Editing a nanobody against a UTRA domain-containing protein

The target is a UTRA domain-containing protein from Lactobacillus helsingborgensis, possibly just one domain of it. Its sequence is: MAESGWIETGRIHYGSDNPYYFEIYHFEKEYLPETLNRNFSEESLRVFLDKTYNIQWSYALQESHSIVSDKQISELLKVEQGTLILWIKRVSFDIHDSPREYVNTYYLADKYYLEIELTI

The binder is a 119-residue nanobody that starts as: EVQLVESGGGVVQPGGSLRLSCAASGSNFRAIIAAWYRQAPGKQRELVALIAEGDFIYSADSVKGRFTISRVNAKDTVYLQMNSLRPEDTALYYCYMLLKIGGEFLDYWGQGTLVTVSS

Computed backbone of the complex, before any changes:
Amino acid sequence: MAESGWIETGRIHYGSDNPYYFEIYHFEKEYLPETLNRNFSEESLRVFLDKTYNIQWSYALQESHSIVSDKQISELLKVEQGTLILWIKRVSFDIHDSPREYVNTYYLADKYYLEIELTI
Amino acid sequence: EVQLVESGGGVVQPGGSLRLSCAASGSNFRAIIAAWYRQAPGKQRELVALIAEGDFIYSADSVKGRFTISRVNAKDTVYLQMNSLRPEDTALYYCYMLLKIGGEFLDYWGQGTLVTVSS
Repeated sequence: MAESGWIETGRIHYGSDNPYYFEIYHFEKEYLPETLNRNFSEESLRVFLDKTYNIQWSYALQESHSIVSDKQISELLKVEQGTLILWIKRVSFDIHDSPREYVNTYYLADKYYLEIELTI
Repeated sequence: EVQLVESGGGVVQPGGSLRLSCAASGSNFRAIIAAWYRQAPGKQRELVALIAEGDFIYSADSVKGRFTISRVNAKDTVYLQMNSLRPEDTALYYCYMLLKIGGEFLDYWGQGTLVTVSS
């Protein structure tokens, strides 16, 4: 019988020669092989999961925080402790309000910005 | 096997308060996500409030300012404090948790606790 459940996986992303950000993903185990073998932007991963696994995404809830790097974050991103980090937390839901993805992303703040389009 | 047990539901007058609690049975787990959902008769289940590891907290617009989700330290219990209750809050309230148990991440639903707000 196939095992059900979620997995936690970490990824470091590089811009040129240095780490740019890292992420800790939580998602259902069955998507693991495809998500590990592809280089996705944030939006393209969700589109891929919809098209391939019919997740039928509905909405996401996101928080953006400014923090300073502790020892662990600093070692992963190869920066001094106390470096400014943009910490993004996101939970993504399907059309039944079920959470299907929880992601924590840690960006070097001087190398990333959030672009938000607001409509009325 | 882990079971989520809700408690604290009941009958209350408009303007009253209730506190729901949800306890996960067992030991050696960490809650990655915990949430409260509700379902009124004839309606779709909806998310009421969510708390995730790293102090991510959300409440639906319909309950914002009135309902607060919390958890106490490293306890296995998640609470929903419901203040200024209204008749439209009447529903069966379900607890949901995504738990890390050993090396596995498994999600669970509770059986629900009924909240009735009536004059």

The site is mostly beta strands. The target offers nonpolar surface at Trp6, Leu61, Val91, Phe93 and Tyr102, charges at Glu8, Glu63 and Lys89, and a loop containing Asp97 and Pro99. Below, target residues are labelled as such and all others are the binder's, numbered sequentially rather than by an antibody scheme. Every structure and outcome comes from computing and comparing models, not from measurement.

The first mutant carries p.Ala52Val in CDR2, and predicted binding improves. Both side chains rest against target Tyr102, so valine's extra carbons probably fill that space better. Ile33 loses its contact with that ring, and backbone hydrogen bonds at Glu53 and Gly54 go too, yet this mutant becomes the incumbent, the design on which new edits are made.

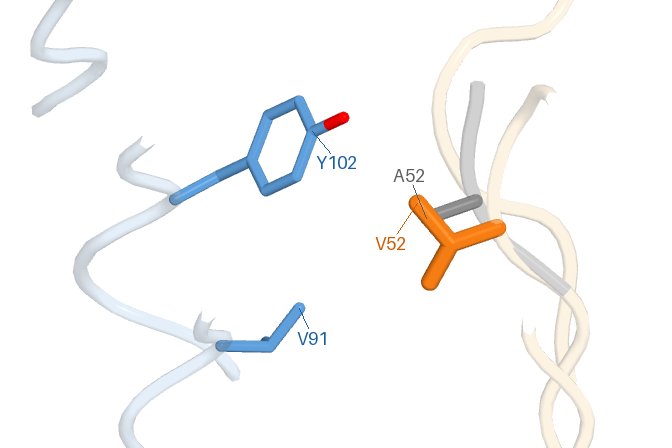
The p.Ala52Val edit beside target Val91 and Tyr102, with the old side chain gray, the new one orange and target residues blue. Dashes in these pictures mark polar contacts in a single prediction; a bond that most other predictions lack is treated as absent in the text.

With p.Ile32Arg + p.Phe56Tyr + p.Asp107Glu, modelled binding drops sharply. In the incumbent, Ile32 touches target Tyr102, Phe56 lies across target Leu61, Gln62, Glu63 and Lys89, and Asp107 hydrogen-bonds to target Ser4 and Trp6. The mutant cannot be placed reliably, so no one edit can be blamed.

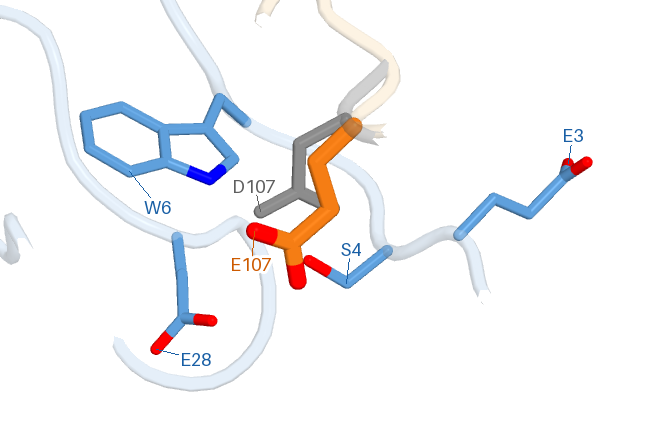
The p.Asp107Glu edit, overlaid on the incumbent's pose, near target Ser4, Trp6 and Glu28.

The combination p.Gly54Trp + p.Tyr58Phe + p.Leu98Ile is likely a major setback. Beforehand, Gly54 has no stable contact, Tyr58 meets target Leu61 and Leu98 meets target Trp6. Afterwards there is no trustworthy binding arrangement. Replacing a flexible glycine with tryptophan could distort CDR2, but that is a guess.

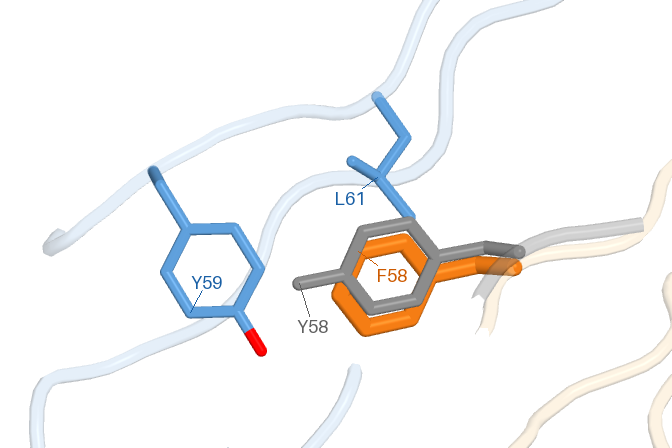
The p.Tyr58Phe edit with target Tyr59 and Leu61.

Modelling suggests that with p.Asp107His the binder retains its affinity. Aspartate hydrogen-bonds to target Ser4 and Trp6 but sits near the like charge of target Glu28. Histidine gives up the bonds to target Ser4, packs against target Ser4 and Trp6, and hydrogen-bonds to target Trp6 and Glu28. The trades may cancel, and the incumbent stays.

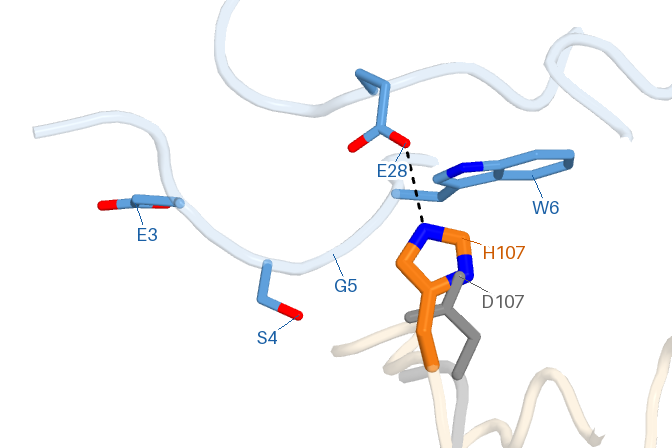
The p.Asp107His edit among target Ser4, Trp6 and Glu28.

The next edit is p.Phe56Arg, and the predicted result is a steep decline. Arginine gains a salt bridge to target Glu63 and a hydrogen bond to target His65. However, it abandons the ring's packing on target Leu61 and Gln62 and brings positive charge near target Lys89. The new polar bonds apparently cannot cover those costs.

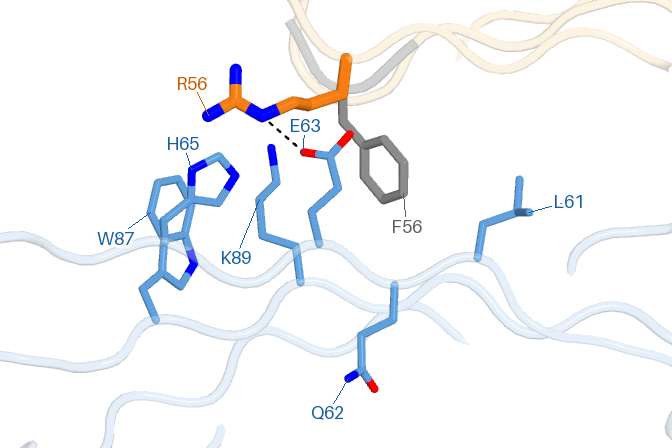
The p.Phe56Arg edit with target Leu61, Glu63, His65 and Lys89.

With p.Ile32Leu + p.Phe56Met + p.Tyr108Met, binding rises in the model. Leu32 keeps target Tyr102 and also reaches target His26. Met56 covers the same residues as phenylalanine, and Met108 keeps tyrosine's contact with target Glu3. Ile33 also regains target Tyr102. A closer nonpolar fit is plausible, though no edit is isolated, and all three enter the incumbent.

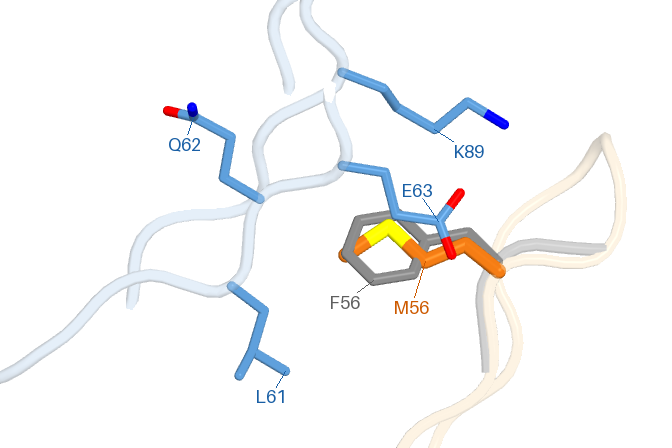
The p.Phe56Met edit against target Leu61, Gln62, Glu63 and Lys89.

The mutant p.Ile33Val + p.Leu106His + p.Asp107Val is expected to bind far more weakly. The shorter Val33 no longer reaches target Val91 and Tyr102, and His106 only grazes target Glu3, where leucine packs. Val107 still touches target Trp6 but lacks aspartate's hydrogen bonds. These losses may add up, despite a new salt bridge from Asp55 to target Lys89.

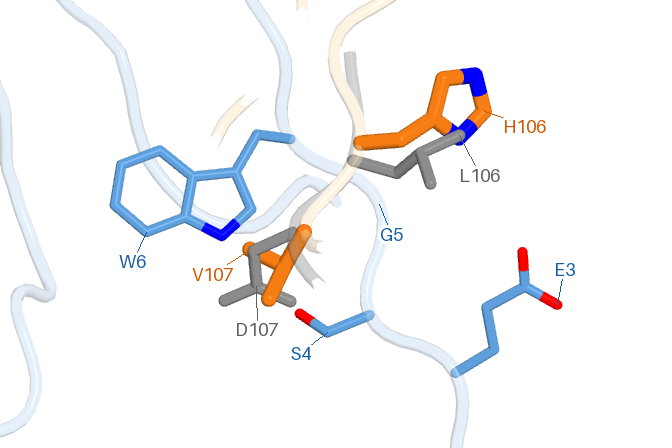
The p.Leu106His + p.Asp107Val edits along target Glu3, Ser4, Gly5 and Trp6.

Modelling indicates that p.Met56Ile + p.Tyr96Phe + p.Leu106Val costs much of the affinity. Ile56 keeps target Glu63 and Lys89 but loses target Leu61 and Gln62, the same pair arginine loses. Val106 lets go of target Glu3, while Phe96 preserves the contact with target Pro99. Ile33 also loses its packing, so thinner coverage overall is a reasonable explanation.

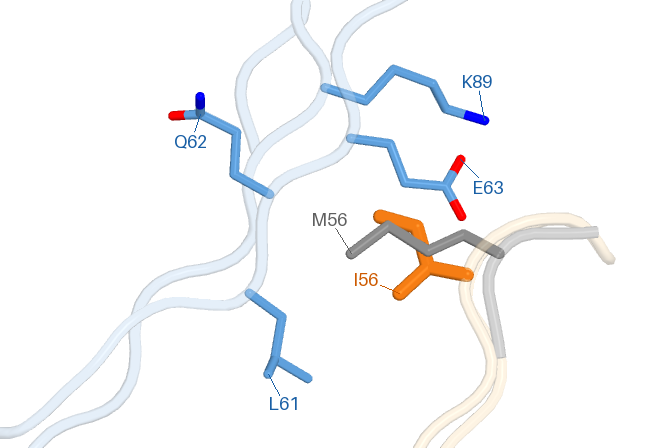
The p.Met56Ile edit near target Leu61, Gln62, Glu63 and Lys89.

Another mutant carries p.Glu104Asp, and predicted binding is essentially unchanged. Neither acid makes a lasting contact with the target, so shortening this CDR3 side chain presumably has little to disturb. The incumbent keeps glutamate.

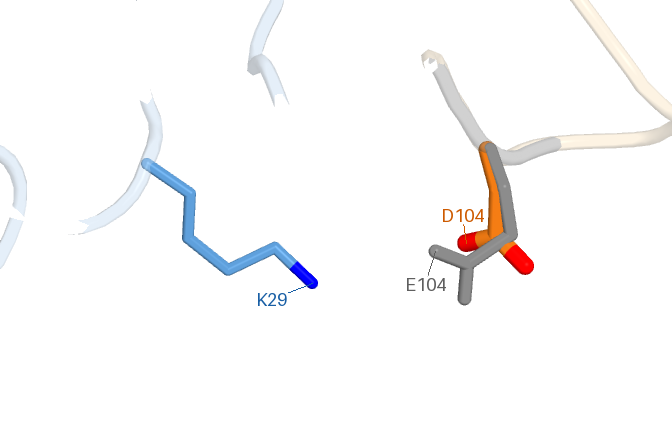
The p.Glu104Asp edit with target Lys29.

After p.Val52Arg + p.Glu53Asn + p.Gly54Asp, computed binding falls steeply. The incumbent's Val52 sits against target Lys89 and Tyr102, and Glu53 hydrogen-bonds to both. A long, positive arginine might fit poorly beside that lysine, but the mutant's placement is too uncertain to check.

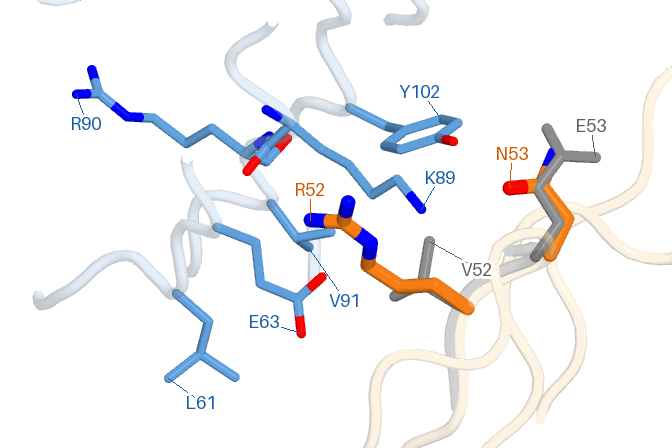
The p.Val52Arg + p.Glu53Asn edits, overlaid on the incumbent's pose, near target Lys89, Val91 and Tyr102.

The edit p.Glu53Asp is likely a wash. The shorter acid keeps the hydrogen bond to target Tyr102 and loses the backbone hydrogen bond with target Lys89. Meanwhile Asp55 forms a salt bridge with that lysine and Val52 reaches target Val91, which may compensate. The edit is not kept.

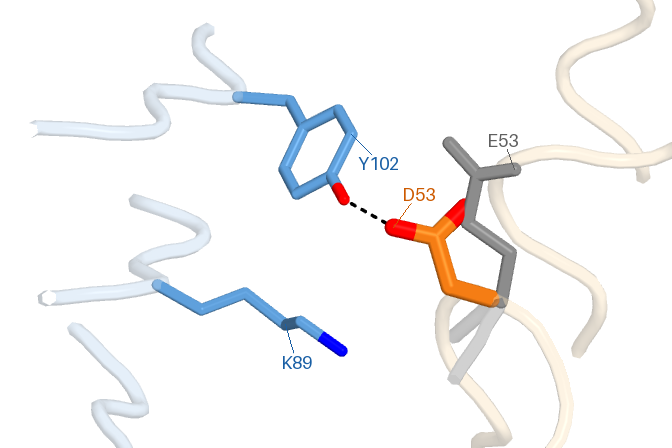
The p.Glu53Asp edit beside target Lys89 and Tyr102.

According to the model, p.Tyr58Glu lowers affinity. Glutamate still touches target Leu61, but a carboxylate is probably a poorer partner for leucine than an aromatic ring, since it must shed water without gaining a countercharge. Elsewhere, Gln3 and Met108 lose target Met1 and Glu3 respectively.

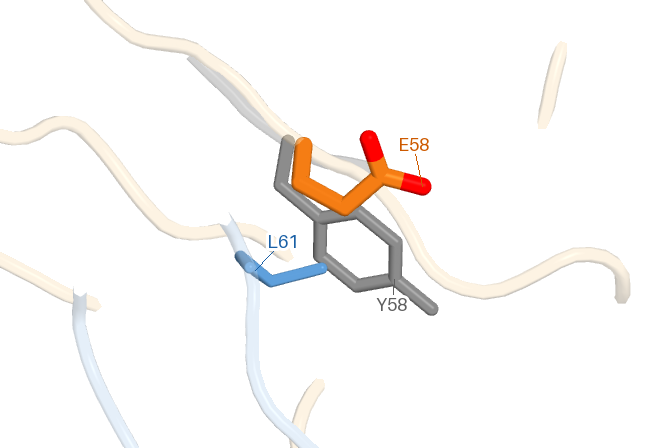
The p.Tyr58Glu edit next to target Leu61.

The binder next receives p.Tyr58Met + p.Phe105Ile + p.Met108Ile, with no real change in predicted binding. Met58 keeps target Leu61 and adds target Tyr59. Ile105 keeps the backbone pairing with target Trp6 but loses target His26, and Ile108 now only brushes target Glu3. Gains and losses seem to balance, and the incumbent stands.

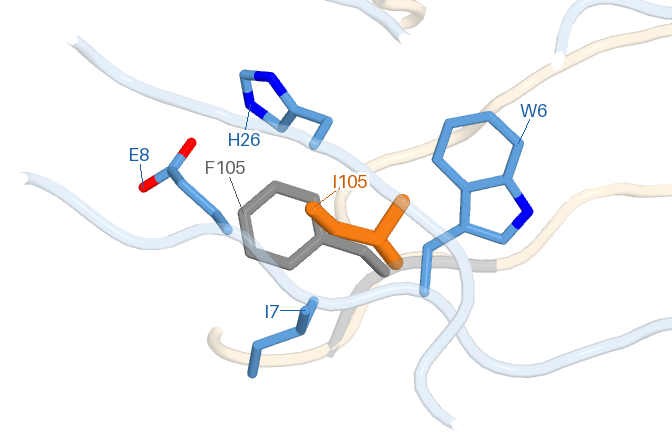
The p.Phe105Ile edit with target Trp6, Glu8 and His26.

With p.Leu32Ser + p.Leu98Ile + p.Asp107Tyr, modelled binding drops heavily, and no dependable complex emerges. The original residues engage target His26 and Tyr102 (Leu32), target Trp6 (Leu98), and target Ser4 and Trp6 (Asp107). This is the second such collapse involving p.Leu98Ile, which is suspicious, but other edits accompany it both times.

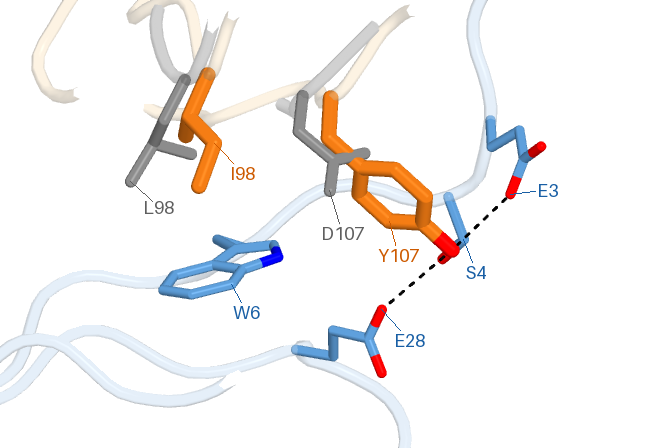
The p.Leu98Ile + p.Asp107Tyr edits, overlaid on the incumbent's pose, near target Ser4, Trp6 and Glu28.

The set p.Met56Arg + p.Tyr96Met + p.Leu98Tyr is predicted to be a severe setback. It replaces residues resting on target Leu61, Pro99 and Trp6 respectively, and the model finds no convincing way to seat the mutant. Arginine at 56 has already fared badly alone, though the other edits may contribute.

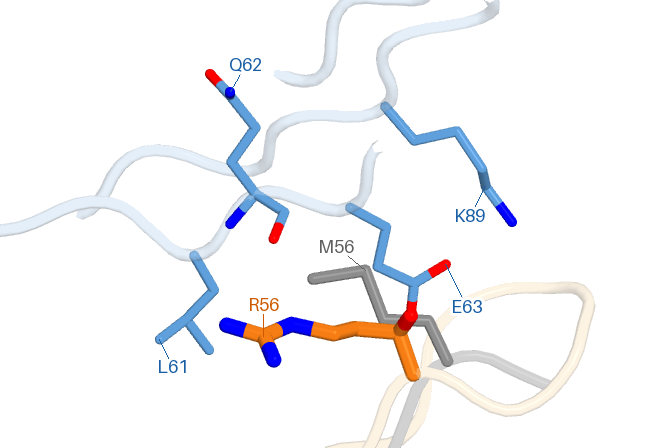
The p.Met56Arg edit with target Leu61, Gln62, Glu63 and Lys89.

Modelling suggests that affinity holds steady with p.Phe105Tyr. Tyrosine preserves the backbone pairing with target Trp6 and the packing on target Trp6, Glu8 and His26. It adds a hydrogen bond to target Glu8, which may merely replace one to water. Phenylalanine stays in the incumbent.

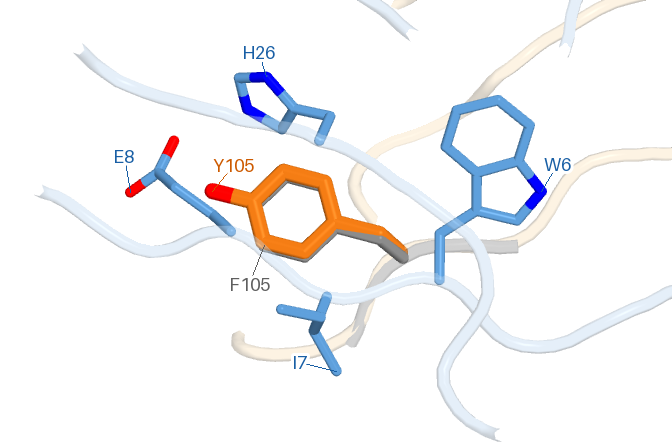
The p.Phe105Tyr edit among target Trp6, Glu8 and His26.

The next mutant is p.Tyr58Phe + p.Leu106Trp + p.Asp107Ser, and predicted binding improves. Phe58 stays on target Leu61, while Trp106 lies over target Ser4 and Gly5 instead of target Glu3. Ser107 keeps the backbone pairing with target Ser4 and the hydrogen bond to target Trp6. The broad ring and the removal of a charge near target acids could both help, but the credit cannot be divided. All three edits are kept.

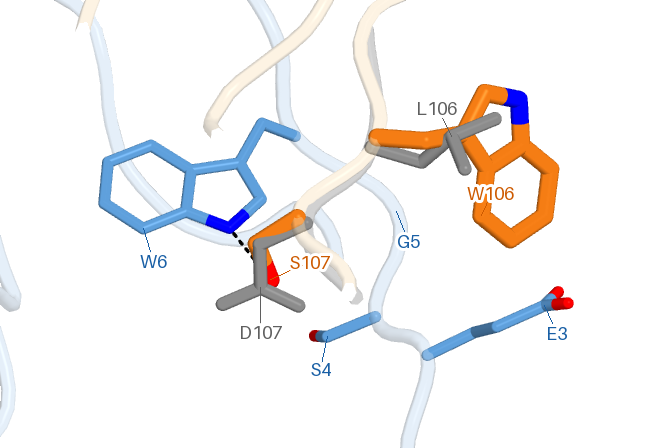
The p.Leu106Trp + p.Asp107Ser edits along target Glu3, Ser4, Gly5 and Trp6.

With p.Leu98Trp, binding drops in the model. Leucine touches only target Trp6, whereas tryptophan also reaches target Pro99, Arg100, Glu101 and Tyr102. However, the backbone hydrogen bond between Leu47 and target Asp97 disappears. The bulk may push the framework out of position, though the contacts do not settle it.

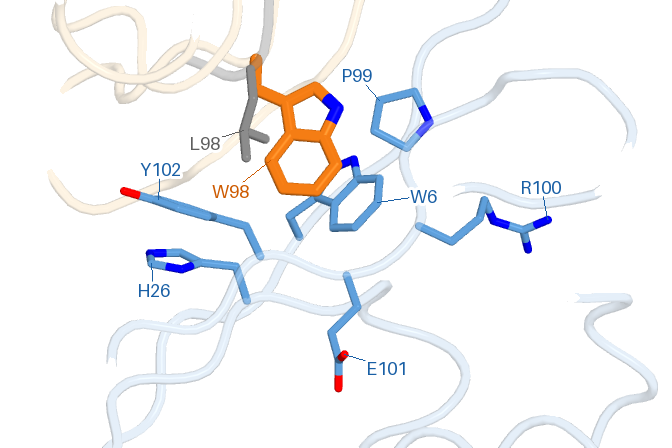
The p.Leu98Trp edit with target Trp6, Pro99, Arg100, Glu101 and Tyr102.

The best design overall is therefore p.Ile32Leu + p.Ala52Val + p.Phe56Met + p.Tyr58Phe + p.Leu106Trp + p.Asp107Ser + p.Tyr108Met. It is predicted to bind far better than the start, with moderate confidence in its interface. Its sequence is: EVQLVESGGGVVQPGGSLRLSCAASGSNFRALIAAWYRQAPGKQRELVALIVEGDMIFSADSVKGRFTISRVNAKDTVYLQMNSLRPEDTALYYCYMLLKIGGEFWSMWGQGTLVTVSS

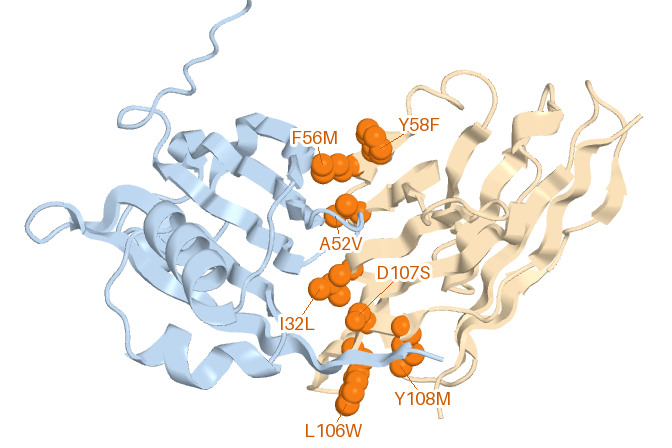
The whole final complex, with the target pale blue, the binder pale orange and side chains that differ from the start as orange spheres.

For this target, the predictions favor medium-sized nonpolar residues around target Tyr102, namely Leu32, Ile33 and Val52. They also favor covering target Leu61, with methionine or phenylalanine at 56 and an aromatic residue or methionine at 58. Tyr37, Leu47, Leu50 and Tyr96 hold the region of target Phe93, Asp97 and Pro99, although none is tested alone.

In CDR3, the favored design pairs its backbone with the target's N-terminal strand at 105 and 107. Phenylalanine or tyrosine suits 105, tryptophan at 106 does well alongside serine at 107, and leucine remains the best residue seen at 98, against target Trp6. The predictions argue against arginine at 56, glutamate at 58 and tryptophan at 98, and more tentatively against charged or polar replacements at 32 and 52. Here, preserving well-fitted packing appears to matter more than adding salt bridges or hydrogen bonds.